The target is a DUF1488 domain-containing protein from Burkholderia: MTNSFGWTYLRRDSDLVFHHQIGSKTFQVQVTHECLGDVFGSDGTREGDEKALSTNMSQIARIATAKALAGAESPLLVTNSDF

The starting design is a 94-residue minibinder: SDYYYFFFIYILPGENMKSKLPDDSGMSLEVKKDGDKYNATLSYKKDGKDKTSTATLKASEAYDVMVEAKGKKFTATIYDAKGKELKTISVTAN

This is the structural model for those sequences.
Amino acid sequence: MTNSFGWTYLRRDSDLVFHHQIGSKTFQVQVTHECLGDVFGSDGTREGDEKALSTNMSQIARIATAKALAGAESPLLVTNSDF
Amino acid sequence: SDYYYFFFIYILPGENMKSKLPDDSGMSLEVKKDGDKYNATLSYKKDGKDKTSTATLKASEAYDVMVEAKGKKFTATIYDAKGKELKTISVTAN
């Protein structure tokens, strides 16, 4: 599922999900609503969560990559406990 | 709205890869091993237009790549495994 500007993320309830390609495999990465607020300072709105995700994307992607390399399955979950 | 989007790619050491960016964008990122190097090419091919931008990387290393679209400009920023920005390549779509 993509938005009108291509695919950046999907919504899964209050969480955001984006795609991360690692080698030839594509993973969904799910970033919790709580993490976006508590760690990255989102105001909890949709726009605030999207901004927090895009601003901190490289750090979030590195955590997701580490989980994938350690053998985690899709979706790769990024939560408060990862920080 | 002028919301932009991004796509994350982790390049594994020694592996070729090709990614197709969002549908209808005409954009792709292809990483091809050439000896001890990668050629990482961001390509736009749509409606008879063909534009590329290429960076050379060590094939023995791993990299994070963030592709960000803002308006018609696609930018691939390449980071080492420690998060240091190494190179940026870009292509502007029609």
């Amino acid at each position: 599922m993509t938005n009108s500007f291509g695919w950046t993320y999907l919504r899964r309830d209050s969480d955001l999900v984006f795609h991360h390609q690692i080698g030839s495999k594509t993973f969904q990465v799910q970033v919790t609503h709580e993490c976006l607020g508590d760690v990255f300072g989102s105001d909890g709105t949709r726009e605030g969560d999207e901004k927090a995700l895009s601003t901190n994307m490289s750090q979030i992607a590195r955590i997701a990559t580490a989980k994938a390399l350690a053998g985690a399955e899709s979706p790769l979950l990024v939560t408060n406990s990862d920080f | 709205s002028d919301y932009y989007y991004f796509f994350f790619i982790y390049i594994l050491p020694g592996e070729n890869m090709k990614s197709k960016l969002p549908d209808d964008s005409g954009m792709s990122l292809e990483v091809k091993k050439d000896g001890d190097k990668y050629n990482a090419t961001l390509s736009y091919k749509k409606d008879g237009k063909d534009k590329t931008s290429t960076a050379t990387l060590k094939a023995s290393e791993a990299y994070d790549v963030m592709v960000e679209a803002k308006g018609k400009k696609f930018t691939a920023t390449i980071y080492d495994a420690k998060g240091k920005e190494l190179k940026t390549i870009s292509v502007t779509a029609n």

All structures and outcomes here are computed rather than measured, so real binding may differ.

The site combines a target strand (Phe18 to Ile22), a helical face including Met57, Ala61, Thr65 and Leu69, and a loop from Thr2 to Tyr9. The binder's first strand pairs with the backbone of target Gln21 and Gly23. Each step alters the baseline, the best design so far, and swaps carry forward only if they improve it.

Binder Glu15 sits in a loop, with no steady target contact. Does E15Q favour or disfavour binding? It is predicted to do neither. Gln15 makes no lasting contact either, so the charge here probably matters little.

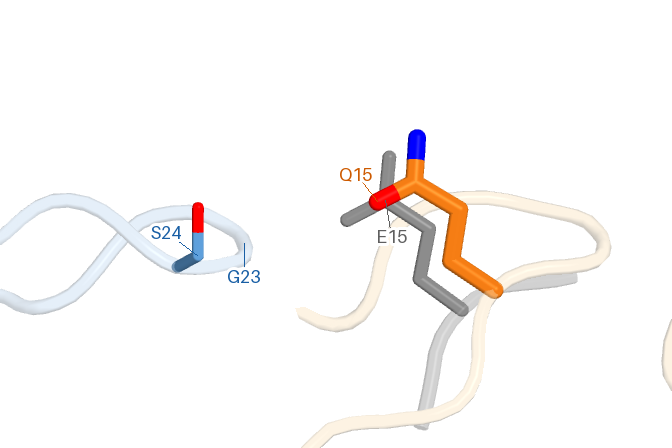
E15Q near target Gly23 and Ser24, with the old side chain gray, the new one orange and target residues blue. Only one of the repeated predictions is pictured each time, with dashes for its possible hydrogen bonds; the discussion ignores those that don't recur across predictions.

Binder Asp23, another loop residue, also lacks a steady partner. Does D23Y leave binding unchanged? No, predicted binding goes up, and the swap joins the baseline. Tyr23 hydrogen-bonds to the backbone of target Trp7 and rests against Thr8, suggesting that its longer side chain spans a gap aspartate cannot.

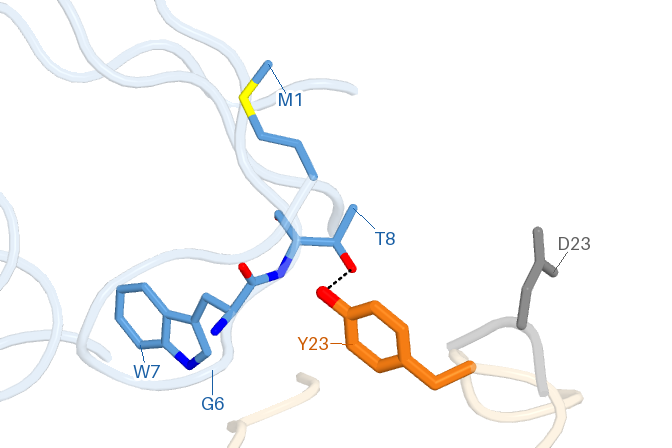
D23Y near target Gly6, Trp7 and Thr8.

On the binder's first strand, Phe8 lies against target His20, Met57, Ser58 and Ala61; on its sixth, Asp64 grazes target Arg62 and Thr65. Is this binder improved by F8E with D64W? It appears not; predicted binding worsens. No reliable bound arrangement emerges. Burying glutamate's charge may be costly, but the two effects cannot be separated.

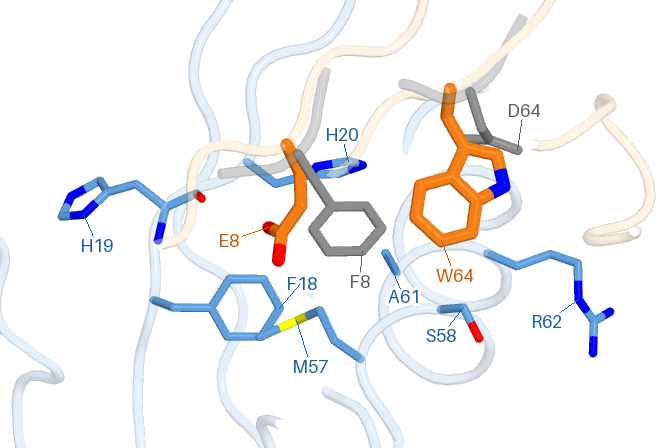
F8E and D64W near target His20, Met57, Ala61 and Arg62.

Binder Asp64 only brushes the target helix, so if we introduce D64F alone, does binding go down? No, it is expected to hold steady, and Asp64 stays. Phe64 meets target His20, Arg62 and Thr65, showing that added contact need not bring a gain.

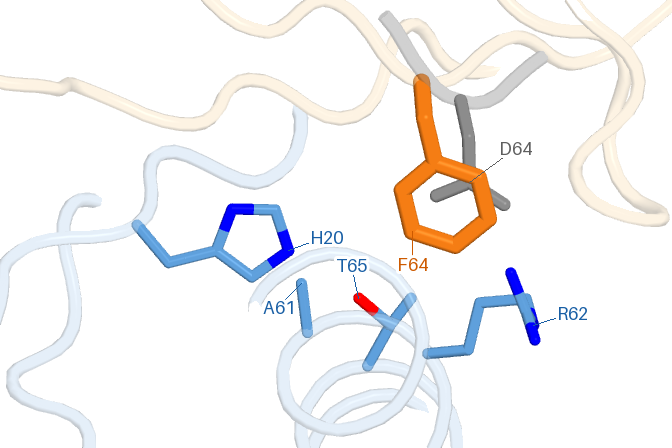
D64F near target His20, Arg62 and Thr65.

Binder loop residue Tyr4 shares a backbone hydrogen bond with target Gly6, while Ser19, on the binder's second strand, hydrogen-bonds to target Gln21. Would binding be better or worse after Y4L with S19R? Worse, the prediction says. The binder's placement becomes uncertain. Arginine may crowd the target strand, though either swap could be responsible.

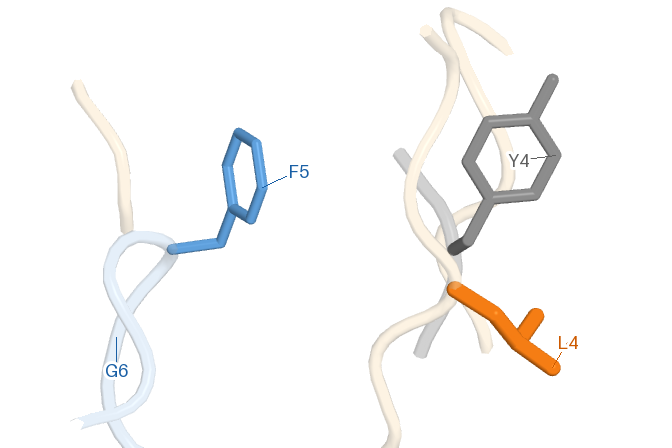
Y4L near target Phe5 and Gly6.

Binder Tyr10, on the first strand, pairs with the backbone of target Gln21 and Gly23 and leans on Ile22, Thr65 and Leu69. What is your call on Y10V: keep, cut, or indifferent? Cut; predicted binding worsens sharply. No dependable complex results. Valine suits strands but is probably too short to cover this largely nonpolar patch.

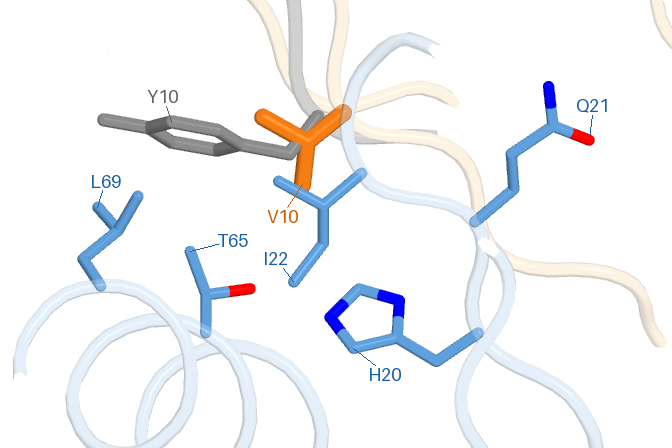
Y10V near target Ile22, Thr65 and Leu69.

Binder Tyr10 and Ser19 both hydrogen-bond to target Gln21. Does Y10T with S19E favour or disfavour binding? It strongly disfavours predicted binding. The new contacts cannot be read reliably. Losing the ring and adding a charge could each hurt, and this step cannot divide the blame.

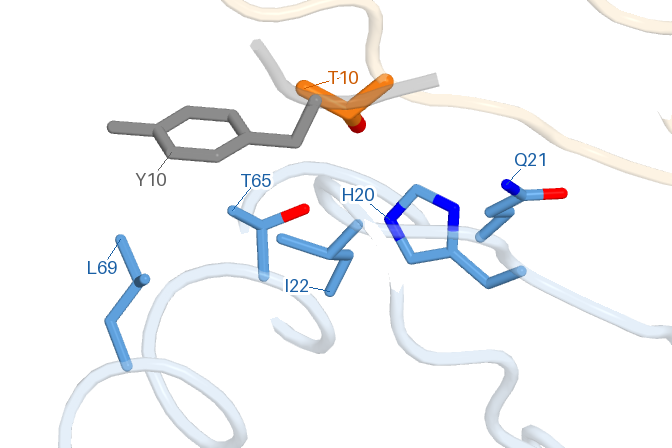
Y10T near target Gln21, Ile22 and Thr65.

Binder Tyr10 reaches from target Ile22 across to the helix. Does Y10Q leave binding unchanged? No, computed binding goes down. The docking is again doubtful. Glutamine has more reach than valine, but its polar amide seems a poor substitute for an aromatic ring.

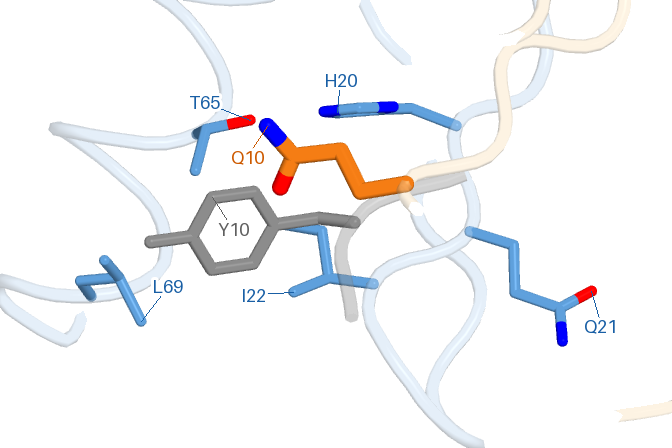
Y10Q near target Ile22, Thr65 and Leu69.

Binder loop residues Phe6 and Tyr23 both touch target Trp7. Is this binder improved by F6A with Y23D? It appears not; modelled binding weakens. The binder shifts, Ala6 only skims target Trp7 and Met57, and Asp23 holds nothing steadily. Undoing the earlier gain at position 23 could explain this, leaving alanine's share unknown.

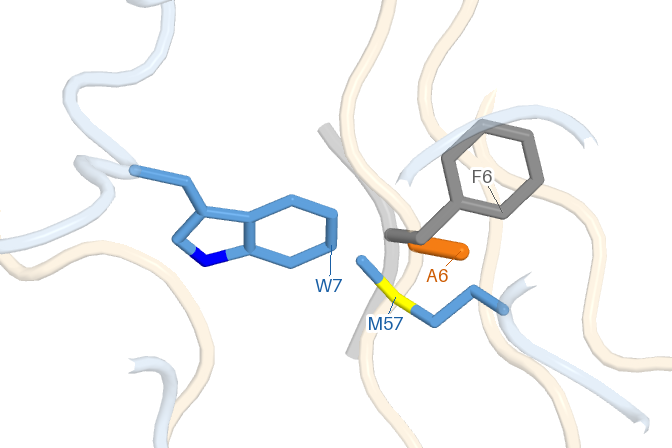
F6A near target Trp7 and Met57.

Binder Ser19 offers target Gln21 a hydrogen bond, so if we introduce S19E alone, does binding go down? Yes, it is predicted to drop steeply. The binder finds no convincing position. A longer, charged side chain probably fits badly beside the paired strands, which could also account for the earlier result with Y10T.

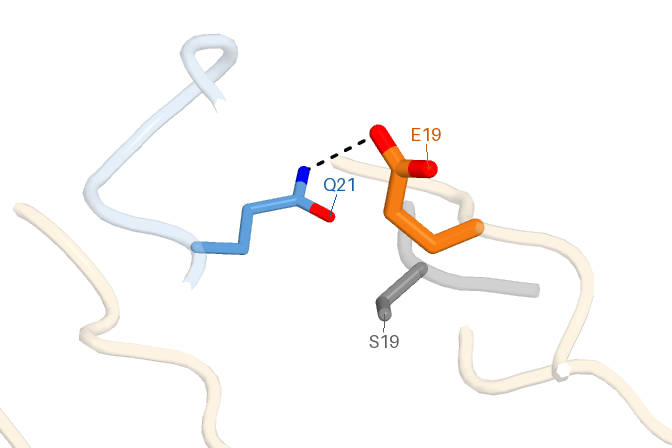
S19E near target Gln21.

Binder Phe8 lies between target His20 and the helix around Met57. Would binding be better or worse after F8M? Neither, it is expected to be similar, so the baseline stands. Met8 keeps the backbone hydrogen bonds and nestles against target Phe18, His20, Met57 and Ala61. An aromatic ring seems optional here.

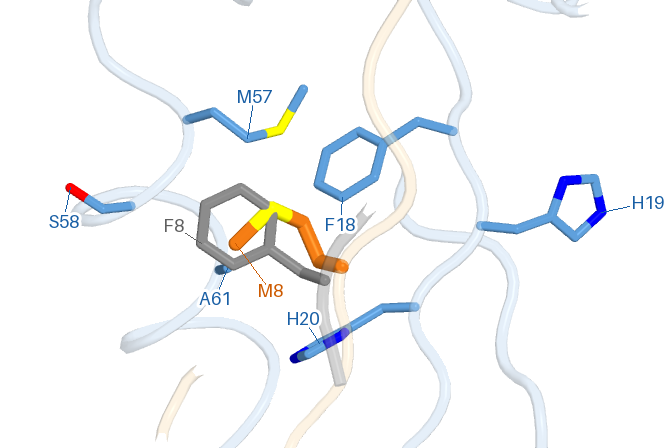
F8M near target Phe18, His20, Met57 and Ala61.

The ring of binder Tyr10 covers target Ile22, Thr65 and Leu69. Your call on Y10L: keep, cut, or indifferent? Cut; predicted binding worsens. With no trustworthy complex to inspect, we can only infer that hydrophobicity is insufficient, and that tyrosine's length, flat shape or hydroxyl matters.

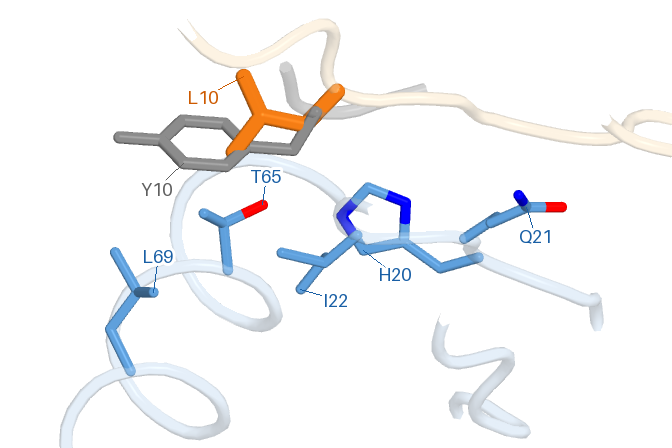
Y10L near target Ile22, Thr65 and Leu69.

Besides its side-chain packing, binder Phe8 hydrogen-bonds through its backbone to target His20 and Gln21. Does F8P favour or disfavour binding? It greatly favours predicted binding, and Pro8 enters the baseline. Proline keeps those bonds and touches target Phe18, His20, Met57 and Ala61. The binder shifts: its Ile9 and Ser19 now lie against target Gln21, while its Lys18 and Ser19 lose their hydrogen bonds to that residue.

Proline often disrupts strands because it lacks a backbone NH, but its carbonyl can still accept hydrogen bonds. Since methionine reaches the same neighbours without a gain, the benefit may come from the compact ring holding the backbone in a suitable shape.

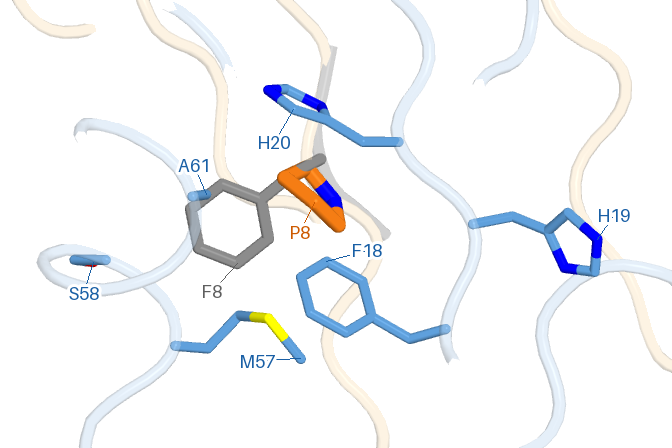
F8P near target Phe18, His20, Met57 and Ala61.

Next along the strand, binder Ile9 rests on target Gln21. Does I9V leave binding unchanged? Yes, about unchanged in the prediction, so Ile9 remains. Val9 keeps the contact, suggesting that isoleucine's extra carbon contributes little.

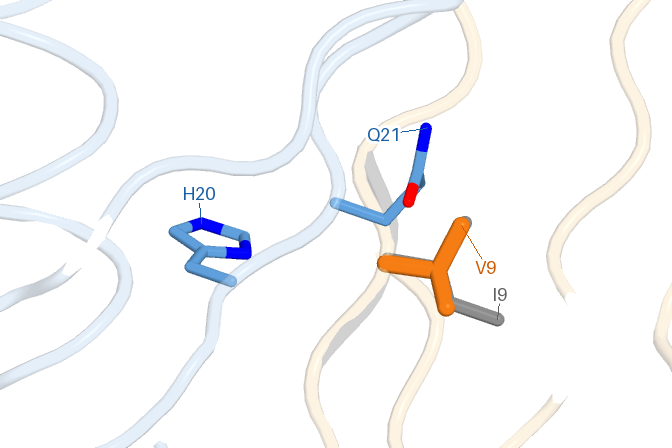
I9V near target His20 and Gln21.

Binder Phe6 now sits against target Ser54 and Met57. Is this binder improved by F6T? It appears not; predicted binding hardly moves, and the swap is set aside. Thr6 keeps both contacts and adds hydrogen bonds to target Tyr9 and Ser54. These may merely repay the cost of stripping water from polar groups.

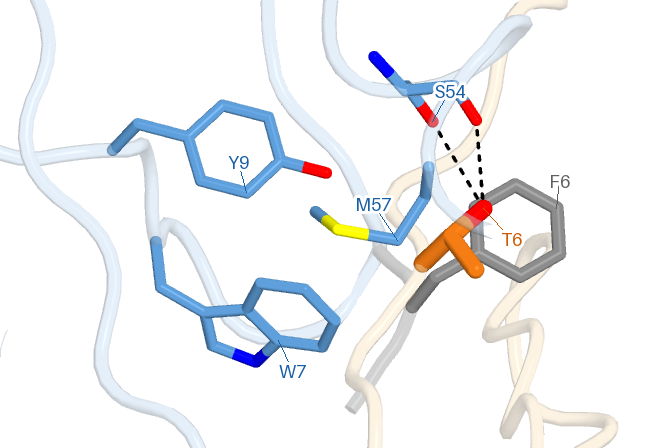
F6T near target Tyr9, Ser54 and Met57.

Binder Ile9 touches target Gln21, and binder Tyr23 now meets target Phe5 and Trp7. If we introduce I9T with Y23M, does binding go down? Yes, it is computed to drop. Both new residues keep the same partners, so the contacts do not explain the loss, and neither swap can be singled out.

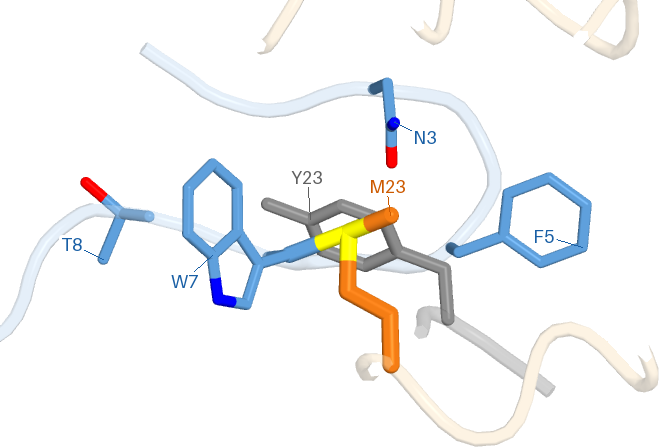
Y23M near target Phe5 and Trp7.

Binder Pro8 is tucked among target Phe18, His20, Met57 and Ala61. Would binding be better or worse after P8I? Much worse, according to the prediction. Ile8 keeps those neighbours, but the binder moves, and its Ile9 and Pro22 slip off target Gln21 and Trp7 respectively. A nonpolar side chain apparently cannot replace proline's geometry.

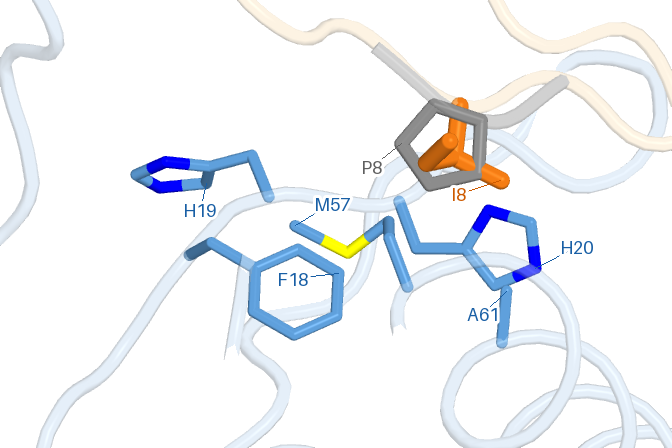
P8I near target Phe18, His20, Met57 and Ala61.

Binder Pro8 also accepts hydrogen bonds from target His20 and Gln21. How would you call P8H: keep, cut, or indifferent? Cut; expected binding falls a long way. His8 adds hydrogen bonds to target His19 and His20, yet the binder shifts and its Tyr10 loses target Leu69. The extra bonds seemingly cannot make up for proline's fit.

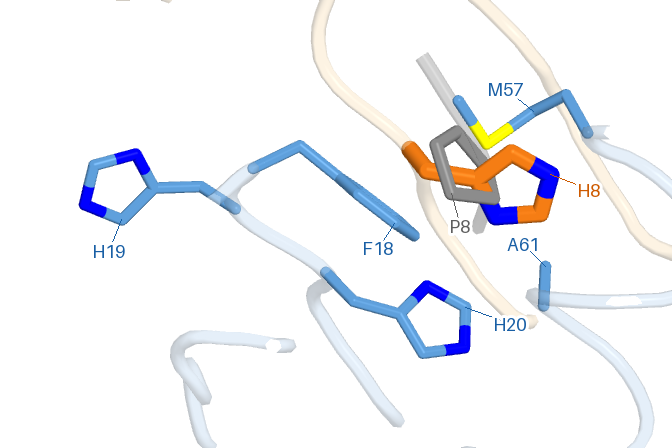
P8H near target His19, His20 and Met57.

In the binder's opening loop, Tyr4 grazes target Ser54, while Phe6 presses on target Ser54 and Met57. Does Y4T with F6I favour or disfavour binding? It favours predicted binding, and both swaps are kept. The backbones of Thr4 and Ile6 hydrogen-bond to target Ser54 and Tyr9 respectively, and Ile6 retains the old packing. Binder Tyr3 gains a hydrogen bond to target Thr8 and contact with Tyr9 and Glu50. Smaller side chains may let the loop settle closer, though the credit belongs to the pair.

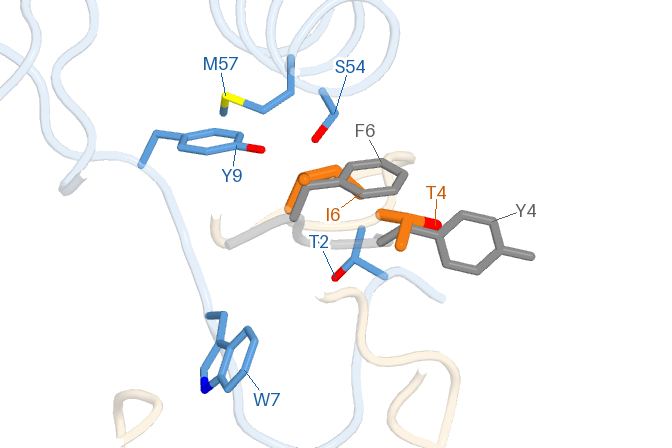
Y4T and F6I near target Tyr9, Ser54 and Met57.

The best design, predicted to bind far better than the start, carries Y4T, F6I, F8P and D23Y: SDYTYIFPIYILPGENMKSKLPYDSGMSLEVKKDGDKYNATLSYKKDGKDKTSTATLKASEAYDVMVEAKGKKFTATIYDAKGKELKTISVTAN

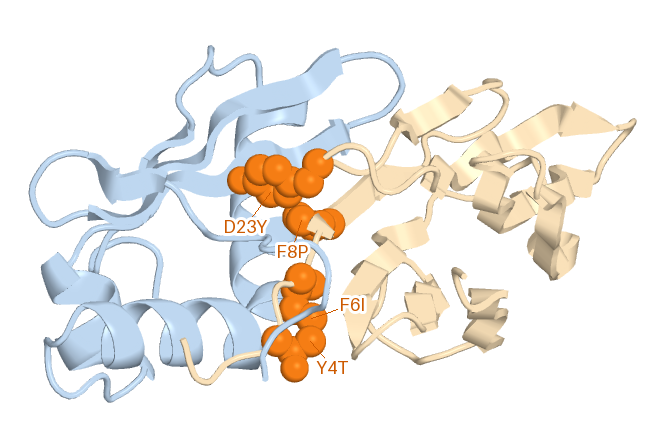
The final complex, with the target pale blue, the binder pale orange and side chains that differ from the start as orange spheres.

The predictions favour a binder strand paired with target Gln21 and Gly23, with proline at binder position 8 facing target Phe18, His20, Met57 and Ala61, and tyrosine at position 10 covering target Ile22, Thr65 and Leu69. Around that core, they favour a small, neutral serine at binder position 19, tyrosine at 23 beside target Trp7, and threonine at 4 together with isoleucine at 6 near target Ser54.

They argue against smaller, nonaromatic residues at position 10, glutamate at 19, and trading Pro8 for something bulkier. Extra contacts alone, as with Phe64 or Thr6 on the binder, do not ensure better predicted binding.